# An antibody Fv against a protein kinase domain-containing protein

The target is a protein annotated as containing a kinase domain, and the sequence used here may be just one domain of it.

Target sequence: MINHGKVRSTEKPENILIDEKSVWVHTNIEPICETIDEHEFNGYEYDMIQYDKDEYIKYITENQNQQITDVQLALVEIYESMGV

Starting antibody: VH: QVQLQESGPGLVAPSQSLSITCTVSGFSLTDYSVNWVRQPPGKGLEWLGMIYWDGNTRYNSALKSRLSISKDNSKSQVFLKMNSLHTDDTARYYCARLGQPYREYWGQGTTVTVSS VL: DIVLTQSPASLSASVGETVTITCRASGNILGNLAWYQQKQGKSPQLLVYYAKILKDGVPSRFSGSGSGTQYSLKINSLQPDDFGSYYCQHTFSKHTFGGGTKLEIK

Here is the predicted structure of the unmutated complex.
Amino acid sequence: MINHGKVRSTEKPENILIDEKSVWVHTNIEPICETIDEHEFNGYEYDMIQYDKDEYIKYITENQNQQITDVQLALVEIYESMGV
Amino acid sequence: QVQLQESGPGLVAPSQSLSITCTVSGFSLTDYSVNWVRQPPGKGLEWLGMIYWDGNTRYNSALKSRLSISKDNSKSQVFLKMNSLHTDDTARYYCARLGQPYREYWGQGTTVTVSS
Amino acid sequence: DIVLTQSPASLSASVGETVTITCRASGNILGNLAWYQQKQGKSPQLLVYYAKILKDGVPSRFSGSGSGTQYSLKINSLQPDDFGSYYCQHTFSKHTFGGGTKLEIK
């Protein structure tokens, strides 16, 4: 995994791009217009993370498992708070 | 599956106009901008201009008075017109999708020779 | 328009050497710079986006750096396939190219 930080492009990126060797993940995509010395940038700024394909599969599998665990814990807390 | 293909006249006389058509496939012209770039024989790349997905255009300031870029979204075609040709306009002309962080797509280019 | 001054215009090097190509912008482009490789008779190919991000499949011996108005492309341990022409391009307001660097085998 490589976190490239904030990146800009003139075209809007896809949220997730599956490439030849990598999966590119783009988040917090914001349109921007910025003028410096009469030169205008119109495009997008976003966070970019690059995964190997195997890394991405592992990442989404672990994230799915954590989401399931979080829902289970939330249900226990809700049930206990009801007291009745 | 994204493809761009240029079609142009090949040989054009000086002082006349150049018209080149870029036919695209694998994407919609309402979603992406298209750029025109030329390269004279043995020389570097020169960006000519672009047409945005919404139809707005930008041009190389040195050439703006002679250039016009337009498109037909329904036909998936982008058009380049250049007026008042002279021999220095001899080049390979490309249409391209540029400005994405991980991919660009170029046509094969079409050679235009301006000769009397 | 913002002008890119690329240097050197031509460079001779041997396989295994390390070379550096520079690109200077006439105004701040805030890292909005790409590097292209062009083999003779071929369309240009993107190598580096946003000054330093390698396109997928580009060998790690290529690296881009810089900010503001000063940018560089470094090629470590040159391979026969690396000879050709190199262009910087800014994407700040328009898509202007630098003058190019022809990299030739010595």
């Amino acid at each position: 995994m490589i976190n490239h930080g904030k990146v800009r492009s003139t075209e809007k990126p896809e949220n997730i791009l599956i490439d030849e060797k990598s999966v590119w993940v783009h988040t917090n995509i914001e349109p921007i217009c910025e003028t410096i010395d009469e030169h205008e940038f119109n495009g997008y700024e976003y966070d970019m993370i690059q995964y190997d394909k195997d890394e991405y599969i592992k990442y989404i599998t672990e994230n799915q498992n954590q989401q399931i665990t979080d829902v289970q814990l939330a249900l226990v807390e809700i049930y206990e708070s009801m007291g009745v | 599956q994204v493809q761009l293909q240029e079609s142009g006249p090949g040989l054009v006389a000086p002082s006349q106009s150049l018209s080149i058509t870029c036919t695209v496939s694998g994407f919609s012209l309402t979603d992406y901008s298209v750029n025109w770039v030329r390269q004279p024989p043995g020389k570097g790349l020169e960006w000519l201009g672009m047409i945005y997905w919404d139809g707005n255009t930008r041009y190389n300031s040195a050439l703006k008075s002679r250039l016009s870029i337009s498109k037909d979204n329904s036909k998936s075609q982008v058009f380049l017109k250049m007026n008042s040709l002279h021999t220095d306009d001899t080049a390979r002309y490309y249409c391209a999708r540029l400005g994405q962080p991980y991919r660009e797509y170029w046509g094969q280019g079409t050679t235009v020779t301006v000769s009397s | 328009d913002i002008v890119l001054t690329q240097s050197p215009a031509s460079l001779s090097a041997s396989v295994g050497e390390t070379v550096t190509i520079t690109c200077r912008a006439s105004g701040n482009i805030l890292g909005n710079l790409a590097w292209y490789q062009q083999k003779q008779g071929k369309s240009p190919q993107l190598l580096v986006y946003y000054a330093k991000i390698l396109k997928d499949g580009v060998p790690s011996r290529f690296s881009g750096s810089g900010s503001g108005t000063q940018y560089s492309l470094k090629i470590n341990s040159l391979q026969p396939d690396d000879f050709g022409s190199y262009y910087c391009q800014h994407t700040f307001s328009k898509h202007t190219f630098g003058g190019g660097t022809k990299l030739e085998i010595k």

The site spans several strands and their connecting loops. It includes target residues 7–14 and 17–22, W24, the stretch from E34 to N42, and Y46 and M48. Numbering is sequential along each chain, with no antibody scheme applied, and binder residues are labelled heavy or light. Every structure here, and every gain, loss or tie, is a computational estimate rather than a measurement.

## Light CDR1 and the CDR3 loops

Step 1 tries heavy R103N + light L30R + light T91H. Heavy R103 forms a salt bridge with target D19, light L30 packs against I36, and light T91 grazes T10 and F41. The result is inferior to the starting design by the score. The D19 bridge disappears, light H91 makes only faint contact, and light R30 pairs with target E34 but approaches the positive R8. Lost pairing and charge repulsion may both contribute.

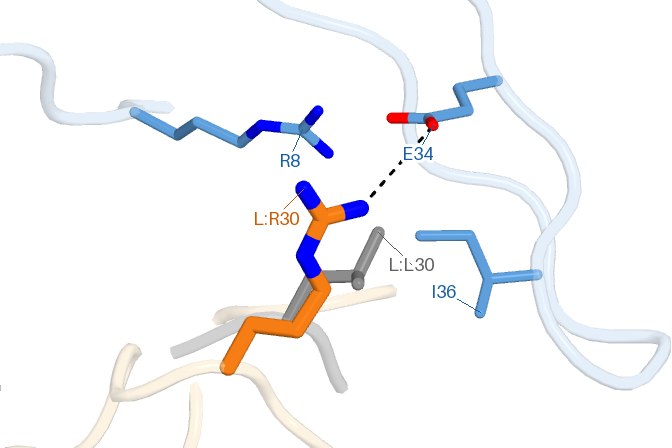
Light L30R near target R8, E34 and I36, with the old side chain gray, the new one orange and target residues blue. In every panel, a dashed line is a polar contact in that particular model; the text follows the consensus of the predictions, so the two can differ.

Step 2 is heavy Y102F, at a tyrosine that hydrogen-bonds to the target E14 backbone. By the score it is superior, and it becomes the running best. The phenylalanine packs against target L17, W24 and M48, while heavy Q100 gains a bond to the K12 backbone. Removing the hydroxyl probably lets the ring settle into this hydrophobic patch.

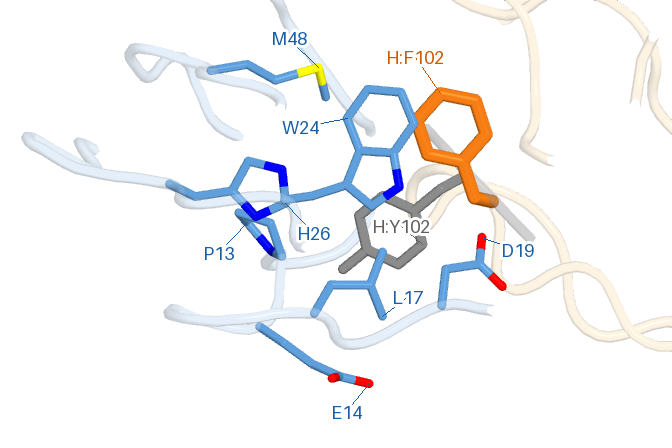
Heavy Y102F among target residues including E14, L17, W24 and M48.

Step 3 makes light N28R, where the asparagine has no steady target contact. It ties with the running best and is not kept. The arginine forms a salt bridge with target D37, but a pair at the edge of the site may gain little over contact with water.

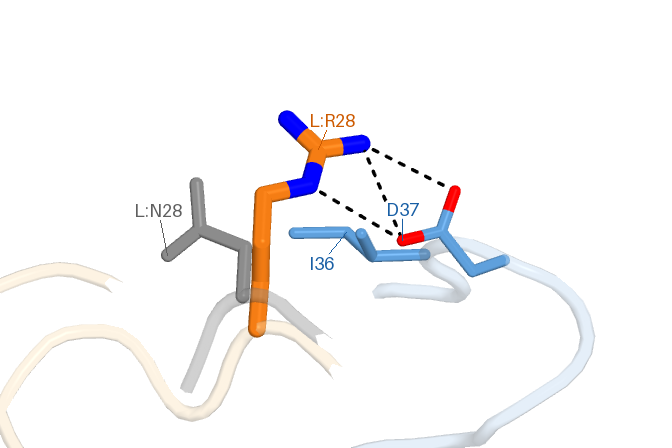
Light N28R beside target I36 and D37.

## Light CDR2 and heavy CDR3

In step 4, light I53R replaces an isoleucine resting against target H4, W24 and M48. The score rates it far inferior. No reliable pose emerges, so its contacts are unknown, though a long charged side chain plausibly suits this largely nonpolar surface poorly.

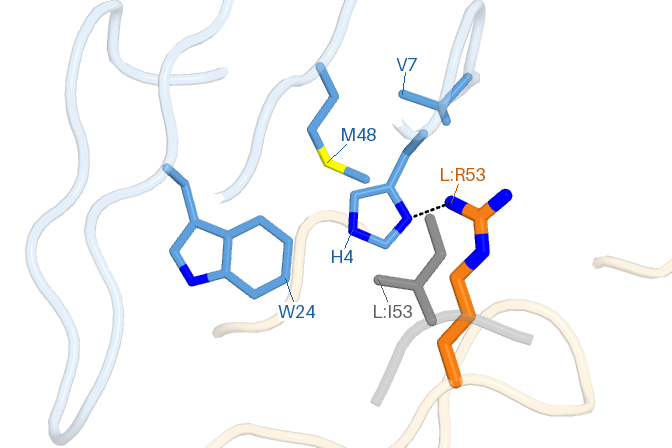
Light I53R with target H4, V7, W24 and M48.

Step 5 pairs heavy G99Q + heavy P101Q. The glycine bonds backbone to backbone with target T10 and E11, and the proline packs against S9, P13 and M48. This design is inferior by the score. Both glutamines merely brush the target, and the backbone bonds vanish. The loop's shape may depend on glycine's freedom, proline's rigidity, or both.

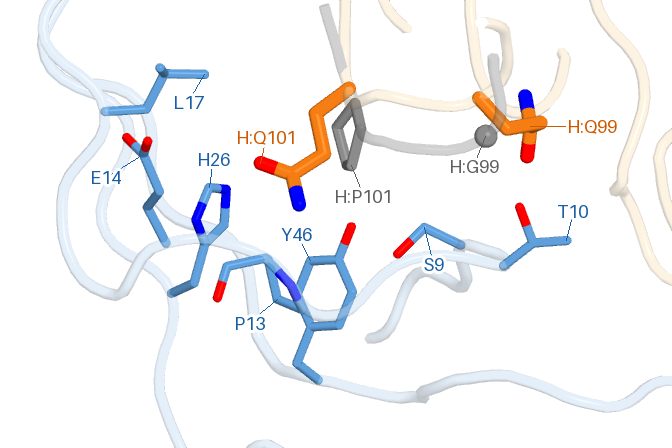
Heavy G99Q + heavy P101Q near target residues including S9, T10 and P13.

Step 6 combines heavy D31K + heavy L98P + light D56N. Both heavy residues graze target E11. Light D56, despite lying near the like-charged D19, hydrogen-bonds to S22 and the backbone of E20, K21 and S22. The combination proves far inferior by the score. Heavy K31 still only grazes E11, while heavy P98 packs against it. Light N56 bonds to D19 but loses the aspartate's network, and heavy G99 loses its backbone bonds. Either loss could matter.

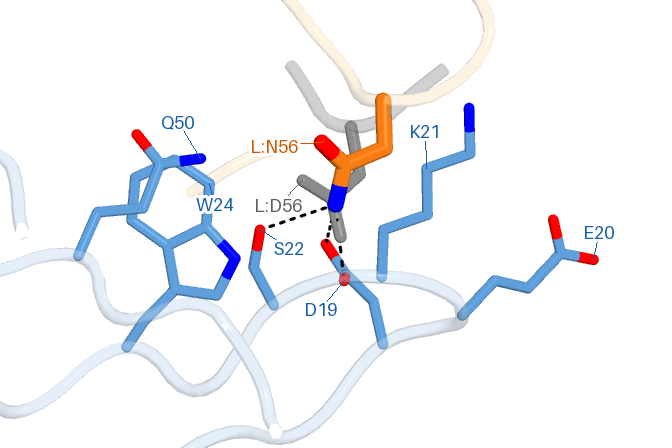
Light D56N at the turn formed by target D19, E20, K21 and S22.

Step 7 changes that same aspartate alone, with light D56Y. By the score, this falls far below the running best. The tyrosine leans on target E20 and K21 without the old hydrogen bonds. A small carboxylate accepting bonds from the turn appears to be worth more than relief from repulsion by D19.

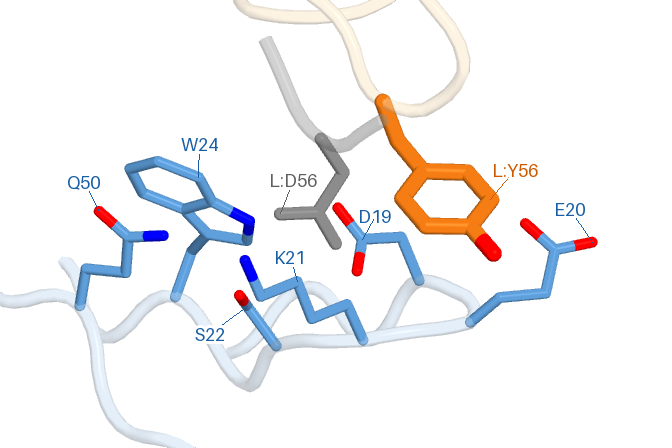
Light D56Y beside target residues D19 through S22.

## Light CDR3 and accompanying positions

Step 8 introduces heavy E104D + light N32Q + light F92L. Heavy E104 has no steady contact, light N32 skims target R8 and F41, and light F92 packs against I36, H39 and F41. The score finds the trio inferior. Heavy D104 remains out of contact and light Q32 packs against R8 and F41, but light L92 retains only F41. Reduced coverage by the leucine is one possible cause.

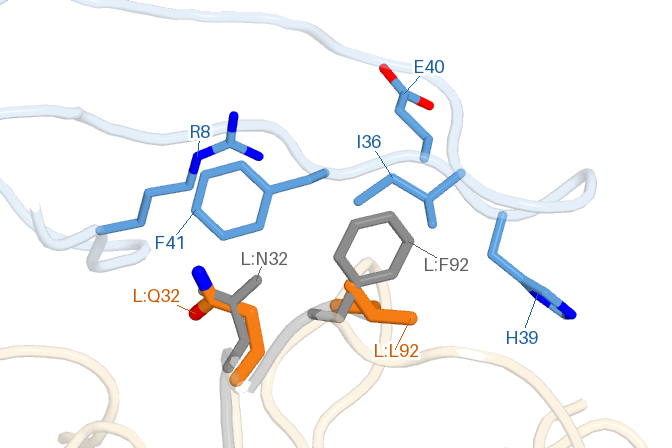
Light F92L + light N32Q with target R8, I36, H39, E40 and F41.

Step 9 tests heavy P101L + light D56S + light F92L. The original residues engage, respectively, target S9, P13 and M48; the D19–S22 turn; and I36, H39 and F41. The outcome is far inferior by the score. Heavy L101 packs against L17 and M48, light S56 scarcely reaches the turn, and light L92 misses H39. Heavy G99 also loses its backbone bonds, so no single change can be blamed.

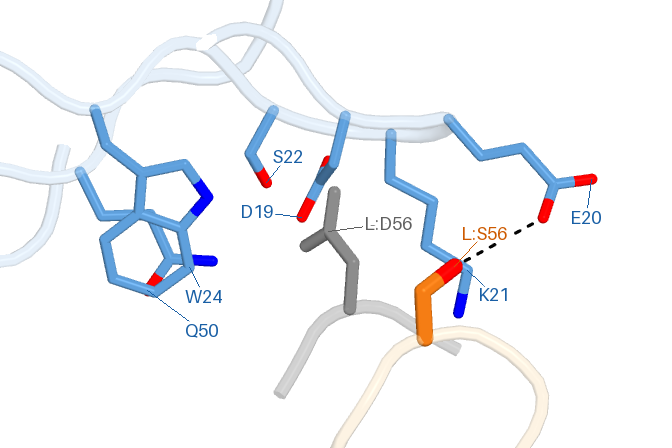
Light D56S next to target residues D19 through S22.

Step 10 is light F92W + light S93G. The phenylalanine covers target I36, H39 and F41, while the serine lightly contacts H39 and E40. Superior by the score, this becomes the running best. The tryptophan keeps all three contacts, reaches E34 and hydrogen-bonds to the H39 backbone, while the glycine makes little contact. The larger ring may fit better and glycine may ease its placement, but their effects are not separated.

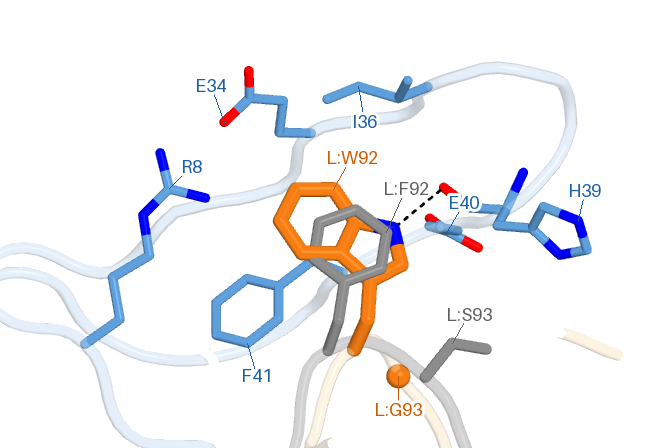
Light F92W + light S93G near target residues including E34, I36, H39 and F41.

## Around target W24 and F41

Step 11 makes heavy F102W, enlarging the ring that sits against target L17, W24 and M48. The score places it far below the running best. Tryptophan keeps only L17, and neighboring heavy P101 leaves S9 and P13. The extra bulk probably displaces the loop.

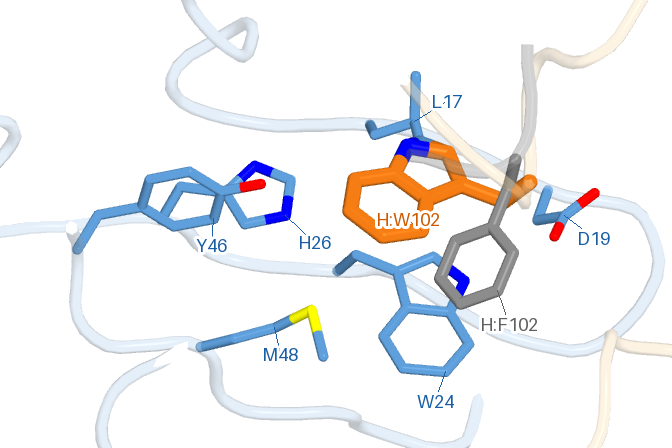
Heavy F102W among target residues including L17, W24 and M48.

Step 12 applies heavy F102Y + light W92L, changing the ring on that same patch and the ring covering target E34, I36, H39 and F41. This pair is far inferior by the score. Heavy Y102 packs only against L17, and light L92 holds I36 and F41 but loses the H39 backbone bond. Both patches are less well covered, which may explain the drop.

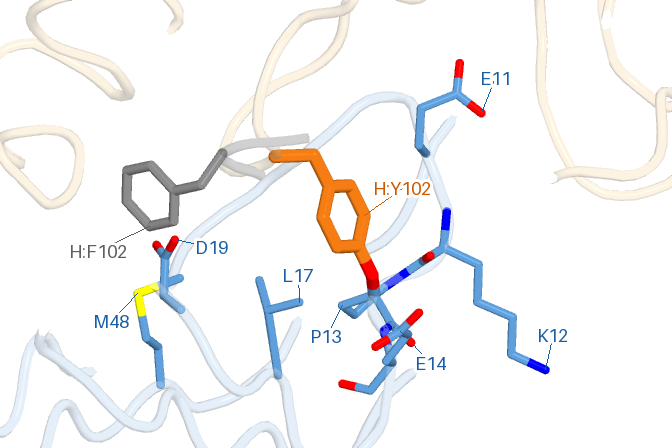
Heavy F102Y near target residues including E14, L17 and M48.

Step 13 brings heavy F102P + light N32L + light Y49F. Heavy F102 covers target L17, W24 and M48, and light N32 packs against R8. Light Y49, a framework residue, bonds to the R8 backbone and touches S9. The score rates this design superior, making it the running best. Heavy P102 and light F49 both pack against W24, and light L32 contacts R8 and F41. Light Y50 now bonds to Y46 and the R8 backbone. This shared repacking may offset the lost phenylalanine contacts, though no change can be credited alone.

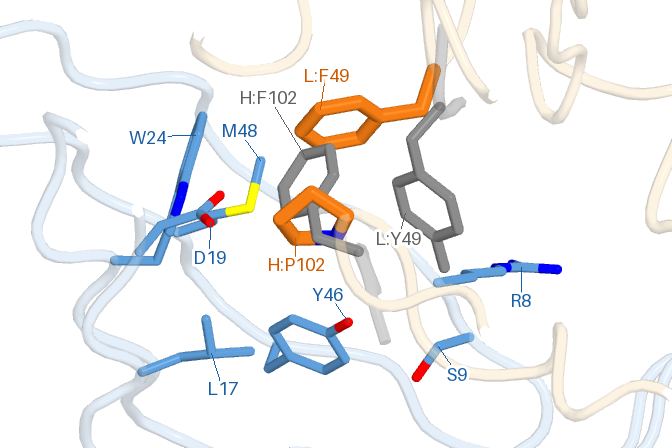
Heavy F102P + light Y49F with target residues including R8, S9, L17 and W24.

Step 14 tries heavy S33T + light L32M + light G93N. The serine hydrogen-bonds to target E11, the leucine packs against R8 and F41, and the glycine grazes E40 and F41. It comes out inferior by the score. Light M32 preserves the packing and light N93 adds little, but heavy T33 loses the E11 bonds. That loss may contribute, despite a new salt bridge from heavy R97 to E11.

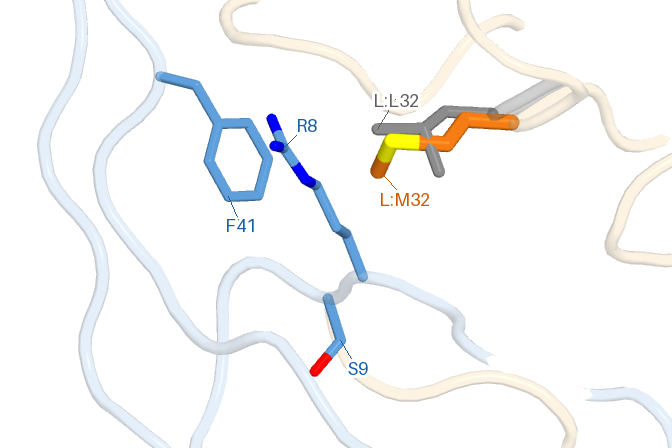
Light L32M with target R8, S9 and F41.

Step 15 makes light F49M, at the ring lying against target W24. By the score the two are about level, so phenylalanine stays. Methionine also packs against W24, suggesting that either nonpolar side chain serves. Heavy S33 loses a bond to E11 with no evident cost.

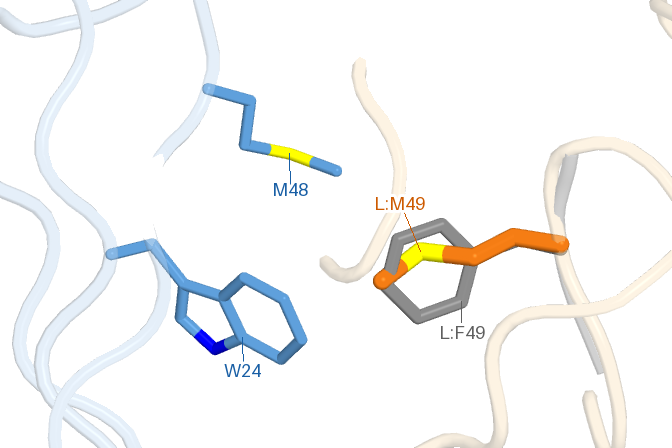
Light F49M beside target W24 and M48.

## The whole interface

The overall best is the step 13 design, far superior to the start by the score, with a confidently predicted interface. It carries heavy Y102P + light N32L + light Y49F + light F92W + light S93G.

Final antibody: VH: QVQLQESGPGLVAPSQSLSITCTVSGFSLTDYSVNWVRQPPGKGLEWLGMIYWDGNTRYNSALKSRLSISKDNSKSQVFLKMNSLHTDDTARYYCARLGQPPREYWGQGTTVTVSS VL: DIVLTQSPASLSASVGETVTITCRASGNILGLLAWYQQKQGKSPQLLVFYAKILKDGVPSRFSGSGSGTQYSLKINSLQPDDFGSYYCQHTWGKHTFGGGTKLEIK

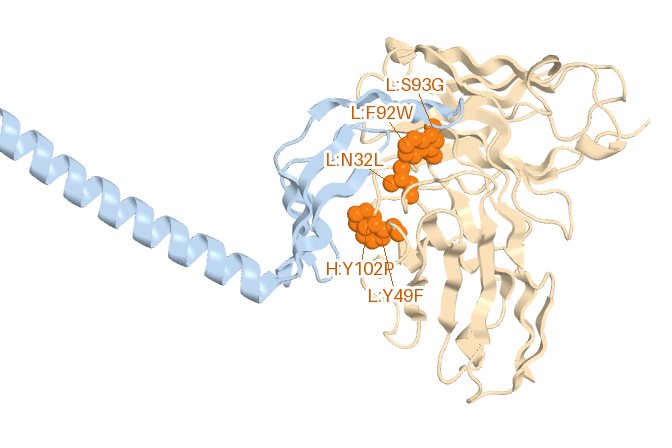
The final complex, with the target pale blue, the binder pale orange and side chains that differ from the start as orange spheres.

The predictions favor nonpolar packing around target W24: isoleucine at light 53, phenylalanine or methionine at light 49, and phenylalanine or, with accompanying changes, proline at heavy 102. Around target R8, I36, H39 and F41, they favor tryptophan at light 92 with glycine beside it, and leucine at light 32, each found in combination.

The favored polar anchors are light D56 on the target E20–S22 turn, heavy G99 and heavy S33 at target T10 and E11, and heavy R103 paired with target D19. Of these, only light D56 is tested alone.

The predictions disfavor arginine at light 53, tyrosine or tryptophan at heavy 102, and replacing light D56. Designs with leucine at light 92 or without heavy P101 also fare worse, though always alongside other changes. An extra salt bridge at the rim brings no predicted benefit.